The target is a bacterial glutamyl-tRNA amidotransferase.

Target sequence: MNESLKDNVSKQIMAAMKAKDKIRLNALRYLKKLFIENDTAKKQQAEIDIVISYAKKMKDSIAMYPEGSDQRRDIEAEVVVLNEFLPQALTTEEVQTMIDEAKAKLENPNMGSLMKELSGPTKGRFEGRELSKMVQEALK

Starting binder sequence: PTRREAQRRLRRELREILRENGISSRARYDILKQFDEDFDQFLRNGFNNEEKSGDAFLFYFFRKISPYGLTERDYRRLRRVLRR

Modelled complex:
């Protein structure tokens, strides 16, 4: 039986409180807040999309702090926590294979049709800018 | 706007958001002090010229103070000030 992501996060928050795991607690408490706000939003998002967006924003914040700083290490650790909720990352080799297969499958492969075909299978598993770059190269 | 002008505008808006949310005077003082310290660090690290860098600063700062009960609407309000 699949436990909802929100229920799983709530359990992990309780465990993090007991363990005094400040990193996990900070990351997951905010994630749960985002899920709760989503429940009452006019236009709701899938929970996986919320995790992807939150993890990306946290990752973008890493550069705000010097290498070796405590703040940078904390942010990096929080990103690791969030990545636990995402599907396993794809390698560039795996993505290239997916591009090649999509090109062979589509009658008129172009940037739009390839990105449409690949966006689902790569969601949360591969960086979108790099995917776009690889697709562009495949079309040259 | 200049970096100091942007800091002053953000600080003022943050103060208003905190007041509207019923945050105590002492907590508001502590939060604004942390904002100034974090903003000084942001400037020292040289990320002030990129829109993405300013957004990243604001997101992480807001995440740190969100336990005071601030909302996504409050975050967007601050972000709008940053973009002016």
């Amino acid at each position: 039986m699949n436990e909802s992501l929100k229920d799983n996060v709530s359990k992990q928050i309780m465990a993090a409180m007991k363990a005094k795991d400040k990193i996990r607690l900070n990351a997951l408490r905010y994630l749960k807040k985002l899920f709760i706000e989503n429940d009452t939003a006019k236009k709701q998002q899938a929970e996986i999309d919320i995790v992807i967006s939150y993890a990306k924003k946290m990752k973008d914040s890493i550069a705000m702090y010097p290498e070796g700083s405590d703040q940078r290490r904390d942010i990096e650790a929080e990103v690791v926590v969030l990545n636990e909720f995402l599907p396993q990352a794809l390698t560039t080799e795996e993505v290239q294979t997916m591009i090649d297969e999509a090109k062979a499958k589509l009658e008129n492969p172009n940037m739009g049709s390839l990105m449409k075909e690949l966006s689902g299978p790569t969601k949360g598993r591969f960086e979108g800018r790099e995917l776009s770059k690889m697709v562009q190269e495949a079309l040259k | 706007p200049t970096r100091r002008e942007a800091q002053r505008r953000l600080r003022r808006e943050l103060r208003e958001i905190l007041r509207e949310n019923g945050i105590s005077s002492r907590a508001r003082y502590d939060i604004l002090k942390q904002f100034d310290e974090d903003f000084d660090q942001f400037l020292r690290n040289g990320f002030n010229n990129e829109e993405k860098s300013g957004d990243a600063f604001l997101f992480y700062f807001f995440r740190k103070i969100s336990p005071y009960g601030l909302t996504e609407r409050d975050y967007r309000r601050l972000r709008r000030v940053l973009r002016r």

All structures and binding outcomes here are computed predictions, not measurements.

## Step 1: Helix 3

The binder changes F to M at position 57, F to I at positions 59 and 62, and P to V at position 67. F59 lies against target Y30, Y54, K57 and M58; the others make little contact. Computed binding goes down sharply, so the starting design remains the running best. No reliable pose emerges, possibly because isoleucine cannot cover the same surface as F59.

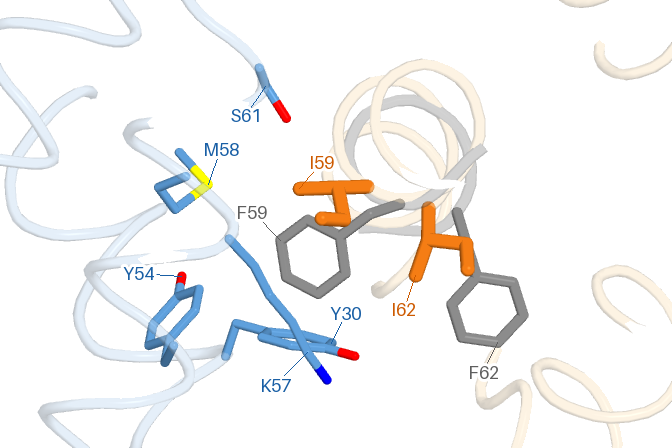
F to I at positions 59 and 62, overlaid on the earlier pose near target Y30 and Y54, with old side chains gray, new ones orange and target residues blue. Only one of the repeated predictions is pictured each time, with dashes for its possible hydrogen bonds; the text goes by what most predictions agree on, which may be fewer bonds.

## Step 2: Positions 63 and 70

The changes are R to E at position 63 and L to Y at position 70. R63 touches target Y30 and Y54 and forms a salt bridge with E78, while the binder's L70 backbone hydrogen-bonds to target K33. The pair is predicted to weaken binding greatly. Placement becomes uncertain, and repulsion between the new glutamate and target E78 may contribute.

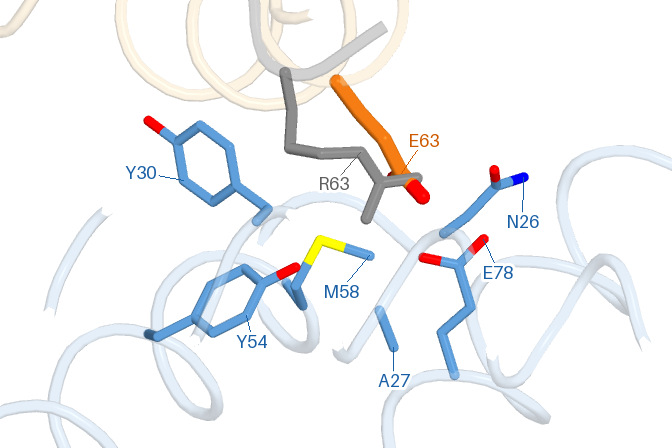
R to E at position 63, overlaid on the earlier pose near target Y30, Y54 and E78.

## Step 3: Positions 71 and 72

T to S at position 71 accompanies E to Q at position 72. T71 grazes target K33 and E37, and binder E72 sits near the like-charged E37. The variant outperforms the start in silico and becomes the running best. S71 stays peripheral, while Q72 hydrogen-bonds to target Y30 and rests against L34 and E37. A neutral amide probably relieves repulsion while retaining glutamate's reach.

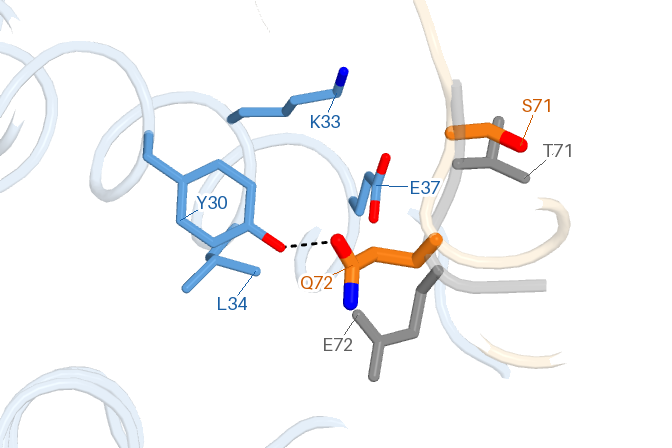
E to Q at position 72 and T to S at position 71, with target Y30, K33, L34 and E37.

## Step 4: Positions 60 and 70

This step combines Y to S at position 60 with L to I at position 70. Y60 nestles against target M58, Y65 and I75; binder L70 bonds to target K33. Computed binding goes down, and both changes are dropped. S60 hydrogen-bonds to target Y65 and I70 keeps the backbone bond, suggesting that a new polar contact cannot replace the ring's packing.

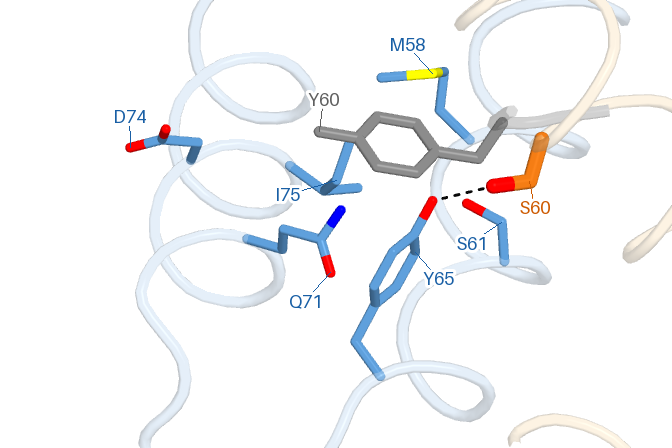
Y to S at position 60, with target M58, Y65 and I75.

## Step 5: Positions 70 and 72

The binder takes L to F at position 70, which bonds to target K33, and Q to W at position 72, which meets target Y30, L34 and E37. Together they are predicted to destabilize the complex markedly. The K33 bond persists. W72 retains the packing and adds a backbone bond to target E37 but loses the hydrogen bond to Y30, a possible cost.

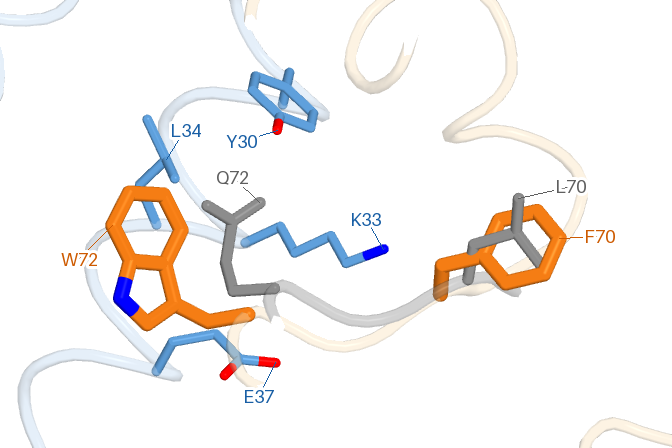
Q to W at position 72 and L to F at position 70, with target Y30, K33, L34 and E37.

## Step 6: Positions 62 and 72

F to Y at position 62 joins Q to H at position 72. F62 brushes target Y30, to which binder Q72 hydrogen-bonds. The variant substantially underperforms the running best in silico. Y62 remains marginal; H72 keeps the bond but stops packing against target E37, and binder Q41 loses its packing against target Y65 and P66. The Y30 bond alone appears insufficient.

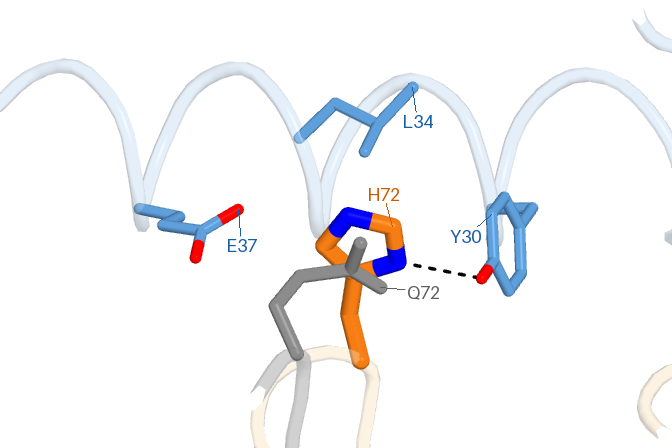
Q to H at position 72, with target Y30, L34 and E37.

## Step 7: Positions 57 and 63

Next come F to W at position 57 and R to V at position 63. F57 skims target M64 and Y65, while R63 contacts target Y30, Y54 and E78. The pair is predicted to strengthen binding and is carried forward. W57 packs against target M64 and Y65 and hydrogen-bonds to Y65; V63 retains only target Y30. The larger indole, with its NH donor, may outweigh the lost salt bridge.

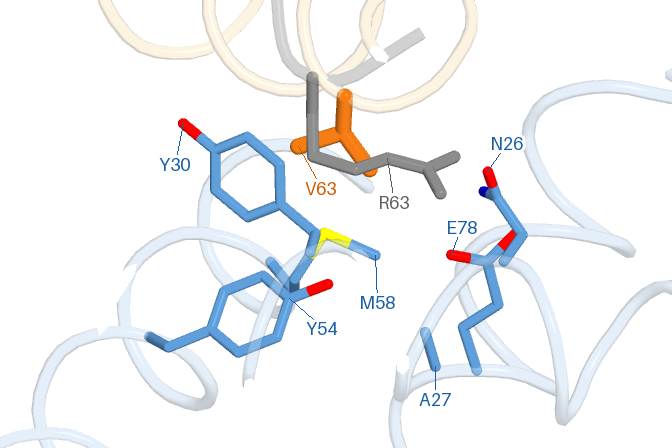
R to V at position 63, with target Y30, Y54 and E78.

## Step 8: Positions 42 and 70

The changes are F to L at position 42, lightly touching target M64, and L to W at position 70, bonded to target K33. Computed binding goes down steeply. Both contacts survive, but binder W57 loses its hydrogen bond, and packing against target P66 and Y30 is reduced. The damage may therefore be indirect.

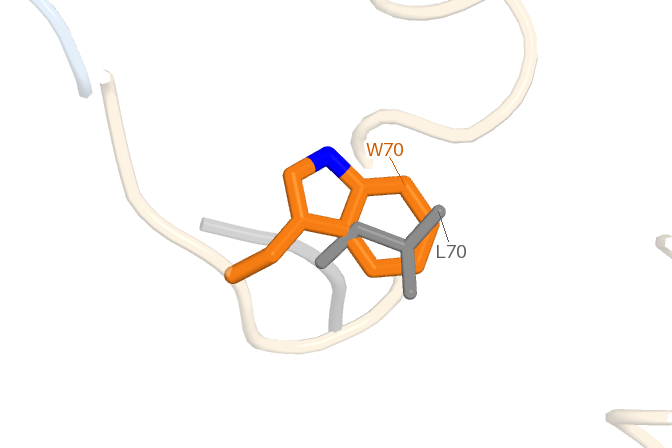
L to W at position 70, with no target residue close enough to draw.

## Step 9: Positions 61 and 66

F to W at position 61 comes with S to N at position 66. F61 scarcely reaches target Y65, and S66 sits against target Y30. The variant underperforms in silico by a wide margin. It has no dependable pose; both replacements are larger, so crowding is plausible.

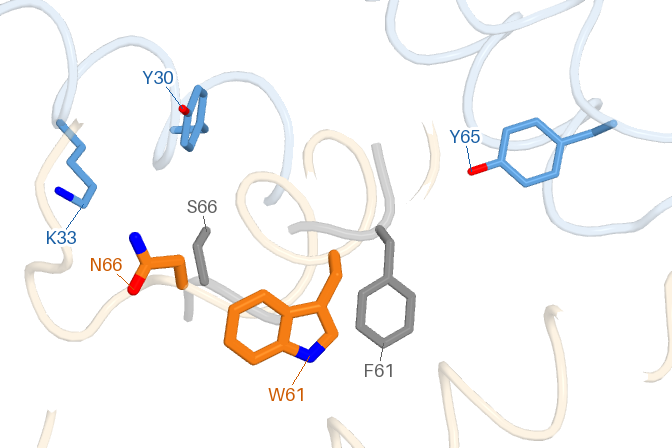
S to N at position 66 and F to W at position 61, with target Y30, K33 and Y65.

## Step 10: Positions 56 and 76

This step introduces A to Y at position 56 and R to Y at position 76. A56 fits against target D60 and M64 with a backbone bond to S61, and R76 forms a salt bridge with target E37. The changes are predicted to destabilize the complex severely. No convincing arrangement results, perhaps because tyrosine overfills alanine's space or the charge pair is lost.

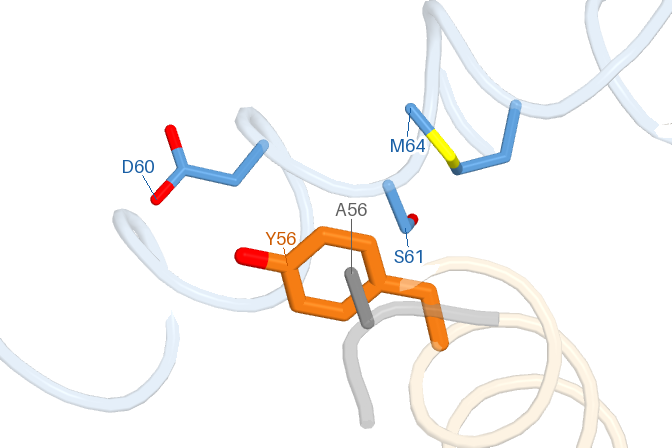
A to Y at position 56, with target D60, S61 and M64.

## Step 11: Positions 57 and 60

W to F at position 57 is paired with Y to H at position 60. Both original rings contact target Y65, and Y60 now also hydrogen-bonds to target E78. Computed binding goes down considerably. The binder cannot be placed reliably, and the smaller rings probably cover less of this nonpolar patch.

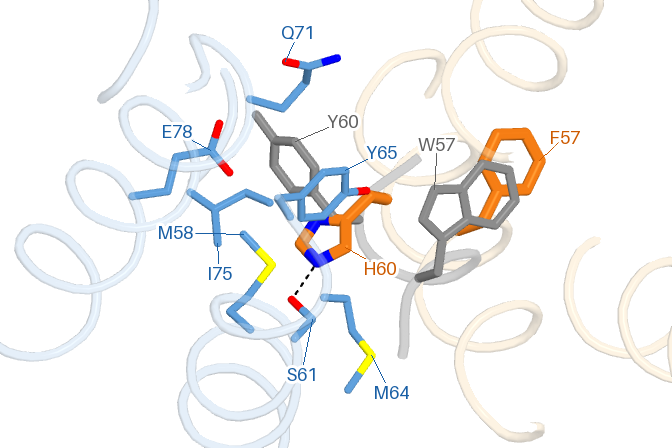
Y to H at position 60 and W to F at position 57, with target M58, M64, Y65 and E78.

## Step 12: Helices 2 and 3

The changes are N to P at position 45, F to Y at position 59, F to W at position 61 and K to D at position 64. Only F59 is closely engaged, against target Y30, Y54, K57 and M58. The set is predicted to weaken binding drastically. Without a trustworthy pose the cause is unclear, though proline may disrupt helix 2 and the added hydroxyl may resist burial.

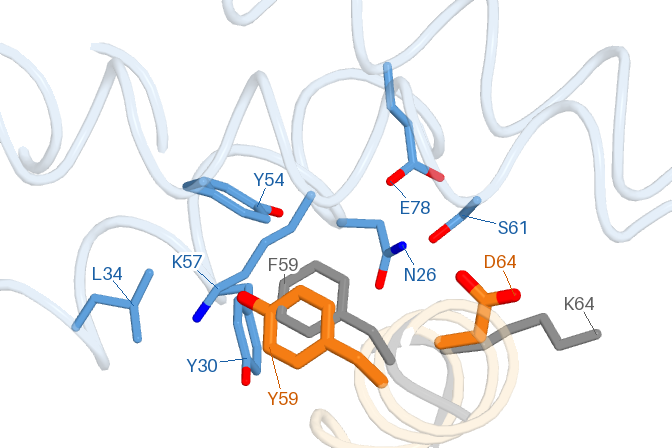
F to Y at position 59 and K to D at position 64, overlaid on the earlier pose near target Y30, Y54 and E78.

## Step 13: Positions 52 and 63

K to R at position 52 accompanies V to A at position 63. K52 lies near the like-charged target R129, and V63 rests on target Y30. In silico, the variant greatly underperforms the running best. Its position is unresolved; alanine may be too short for that packing, while arginine keeps the unfavorable charge.

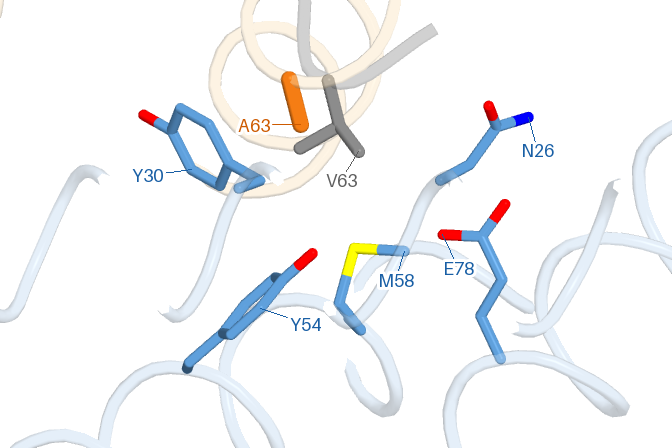
V to A at position 63, with target Y30, Y54 and M58.

## Step 14: Positions 45, 46, 64 and 66

The binder receives N to F at position 45, G to K at position 46, K to R at position 64 and S to A at position 66. S66 contacts target Y30, N45 grazes target A63 through P66, and the others make little contact. Computed binding goes up, giving a new running best. F45 covers target M64, Y65 and P66, K46 leans on target M64, and A66 meets target Y30 and K33, while R64 stays peripheral. Added nonpolar packing likely helps, although no change is isolated.

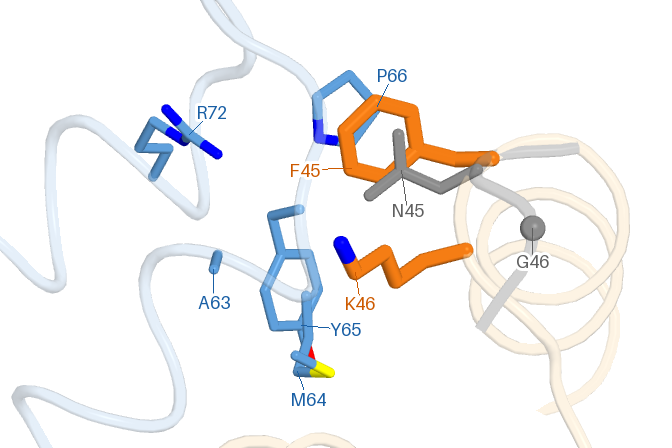
N to F at position 45 and G to K at position 46, with target M64, Y65 and P66.

## Step 15: Positions 44 and 60

R to A at position 44 joins Y to V at position 60. R44 has no consistent contact, whereas Y60 engages target M58, Y65, I75 and E78. The pair is predicted to weaken binding substantially. V60 reaches only target Y65 and I75, the binder shifts, and its bond from A56 to target S61 disappears. Tyrosine seems to help hold helix 3 in place.

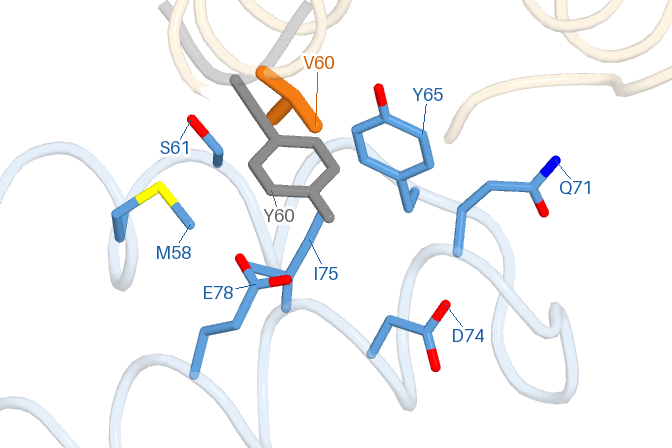
Y to V at position 60, with target M58, Y65, I75 and E78.

## Step 16: Positions 63 and 70

The changes are V to M at position 63, against target Y30, and L to I at position 70, bonded to target K33. Computed binding goes down, and neither is kept. Both contacts remain and M63 also reaches target N26 and M58, but binder D38, Q41 and W57 lose contacts. Those losses may outweigh the local gain.

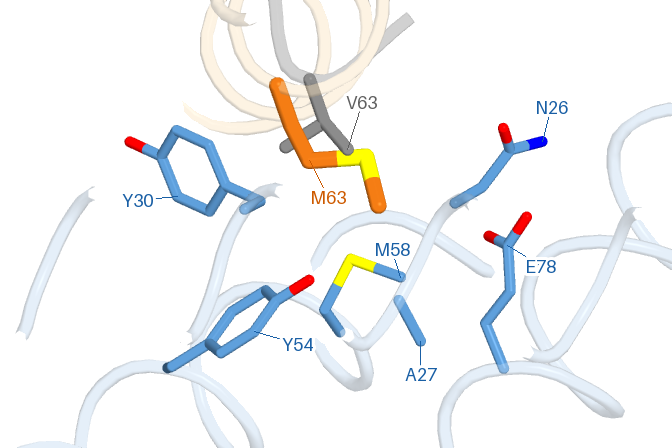
V to M at position 63, with target N26, Y30 and M58.

## What the predictions favor

The overall best is the step 14 design, which also carries the changes from steps 3 and 7. It far outperforms the start in silico and has a confidently predicted interface.

Final binder sequence: PTRREAQRRLRRELREILRENGISSRARYDILKQFDEDFDQFLRFKFNNEEKSGDAWLFYFFVRIAPYGLSQRDYRRLRRVLRR

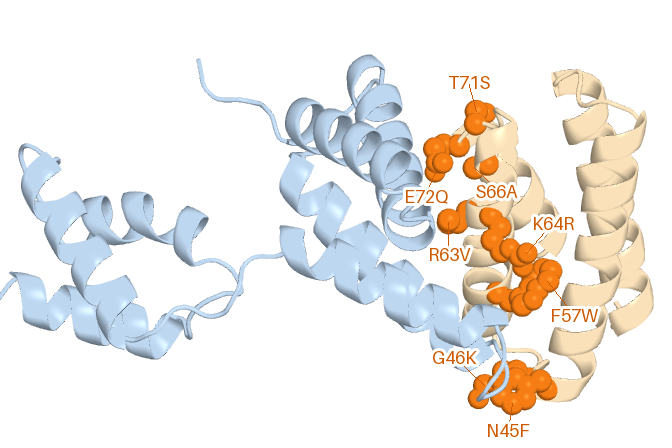
The final complex, with the target pale blue, the binder pale orange and side chains that differ from the start as orange spheres.

Because changes always come in groups, preferences at single positions are inferred. The predictions favor an aromatic binder face: F59 against target Y30, Y54, K57 and M58; Y60 against target M58, Y65 and I75, with a hydrogen bond to E78; and W57 and F45 around target M64 and Y65. Compact binder residues fit alongside, with alanine at positions 56 and 66 and valine at 63. At binder position 72, neutral glutamine both hydrogen-bonds to target Y30 and packs against L34 and E37.

The predictions disfavor acidic side chains near target E37 or E78 and, in the binder, replacing F59, shrinking Y60, enlarging positions 56 or 66, or placing a ring at 72. Leucine is favored at position 70: although its contact is through the backbone, every variant replacing it underperforms in silico.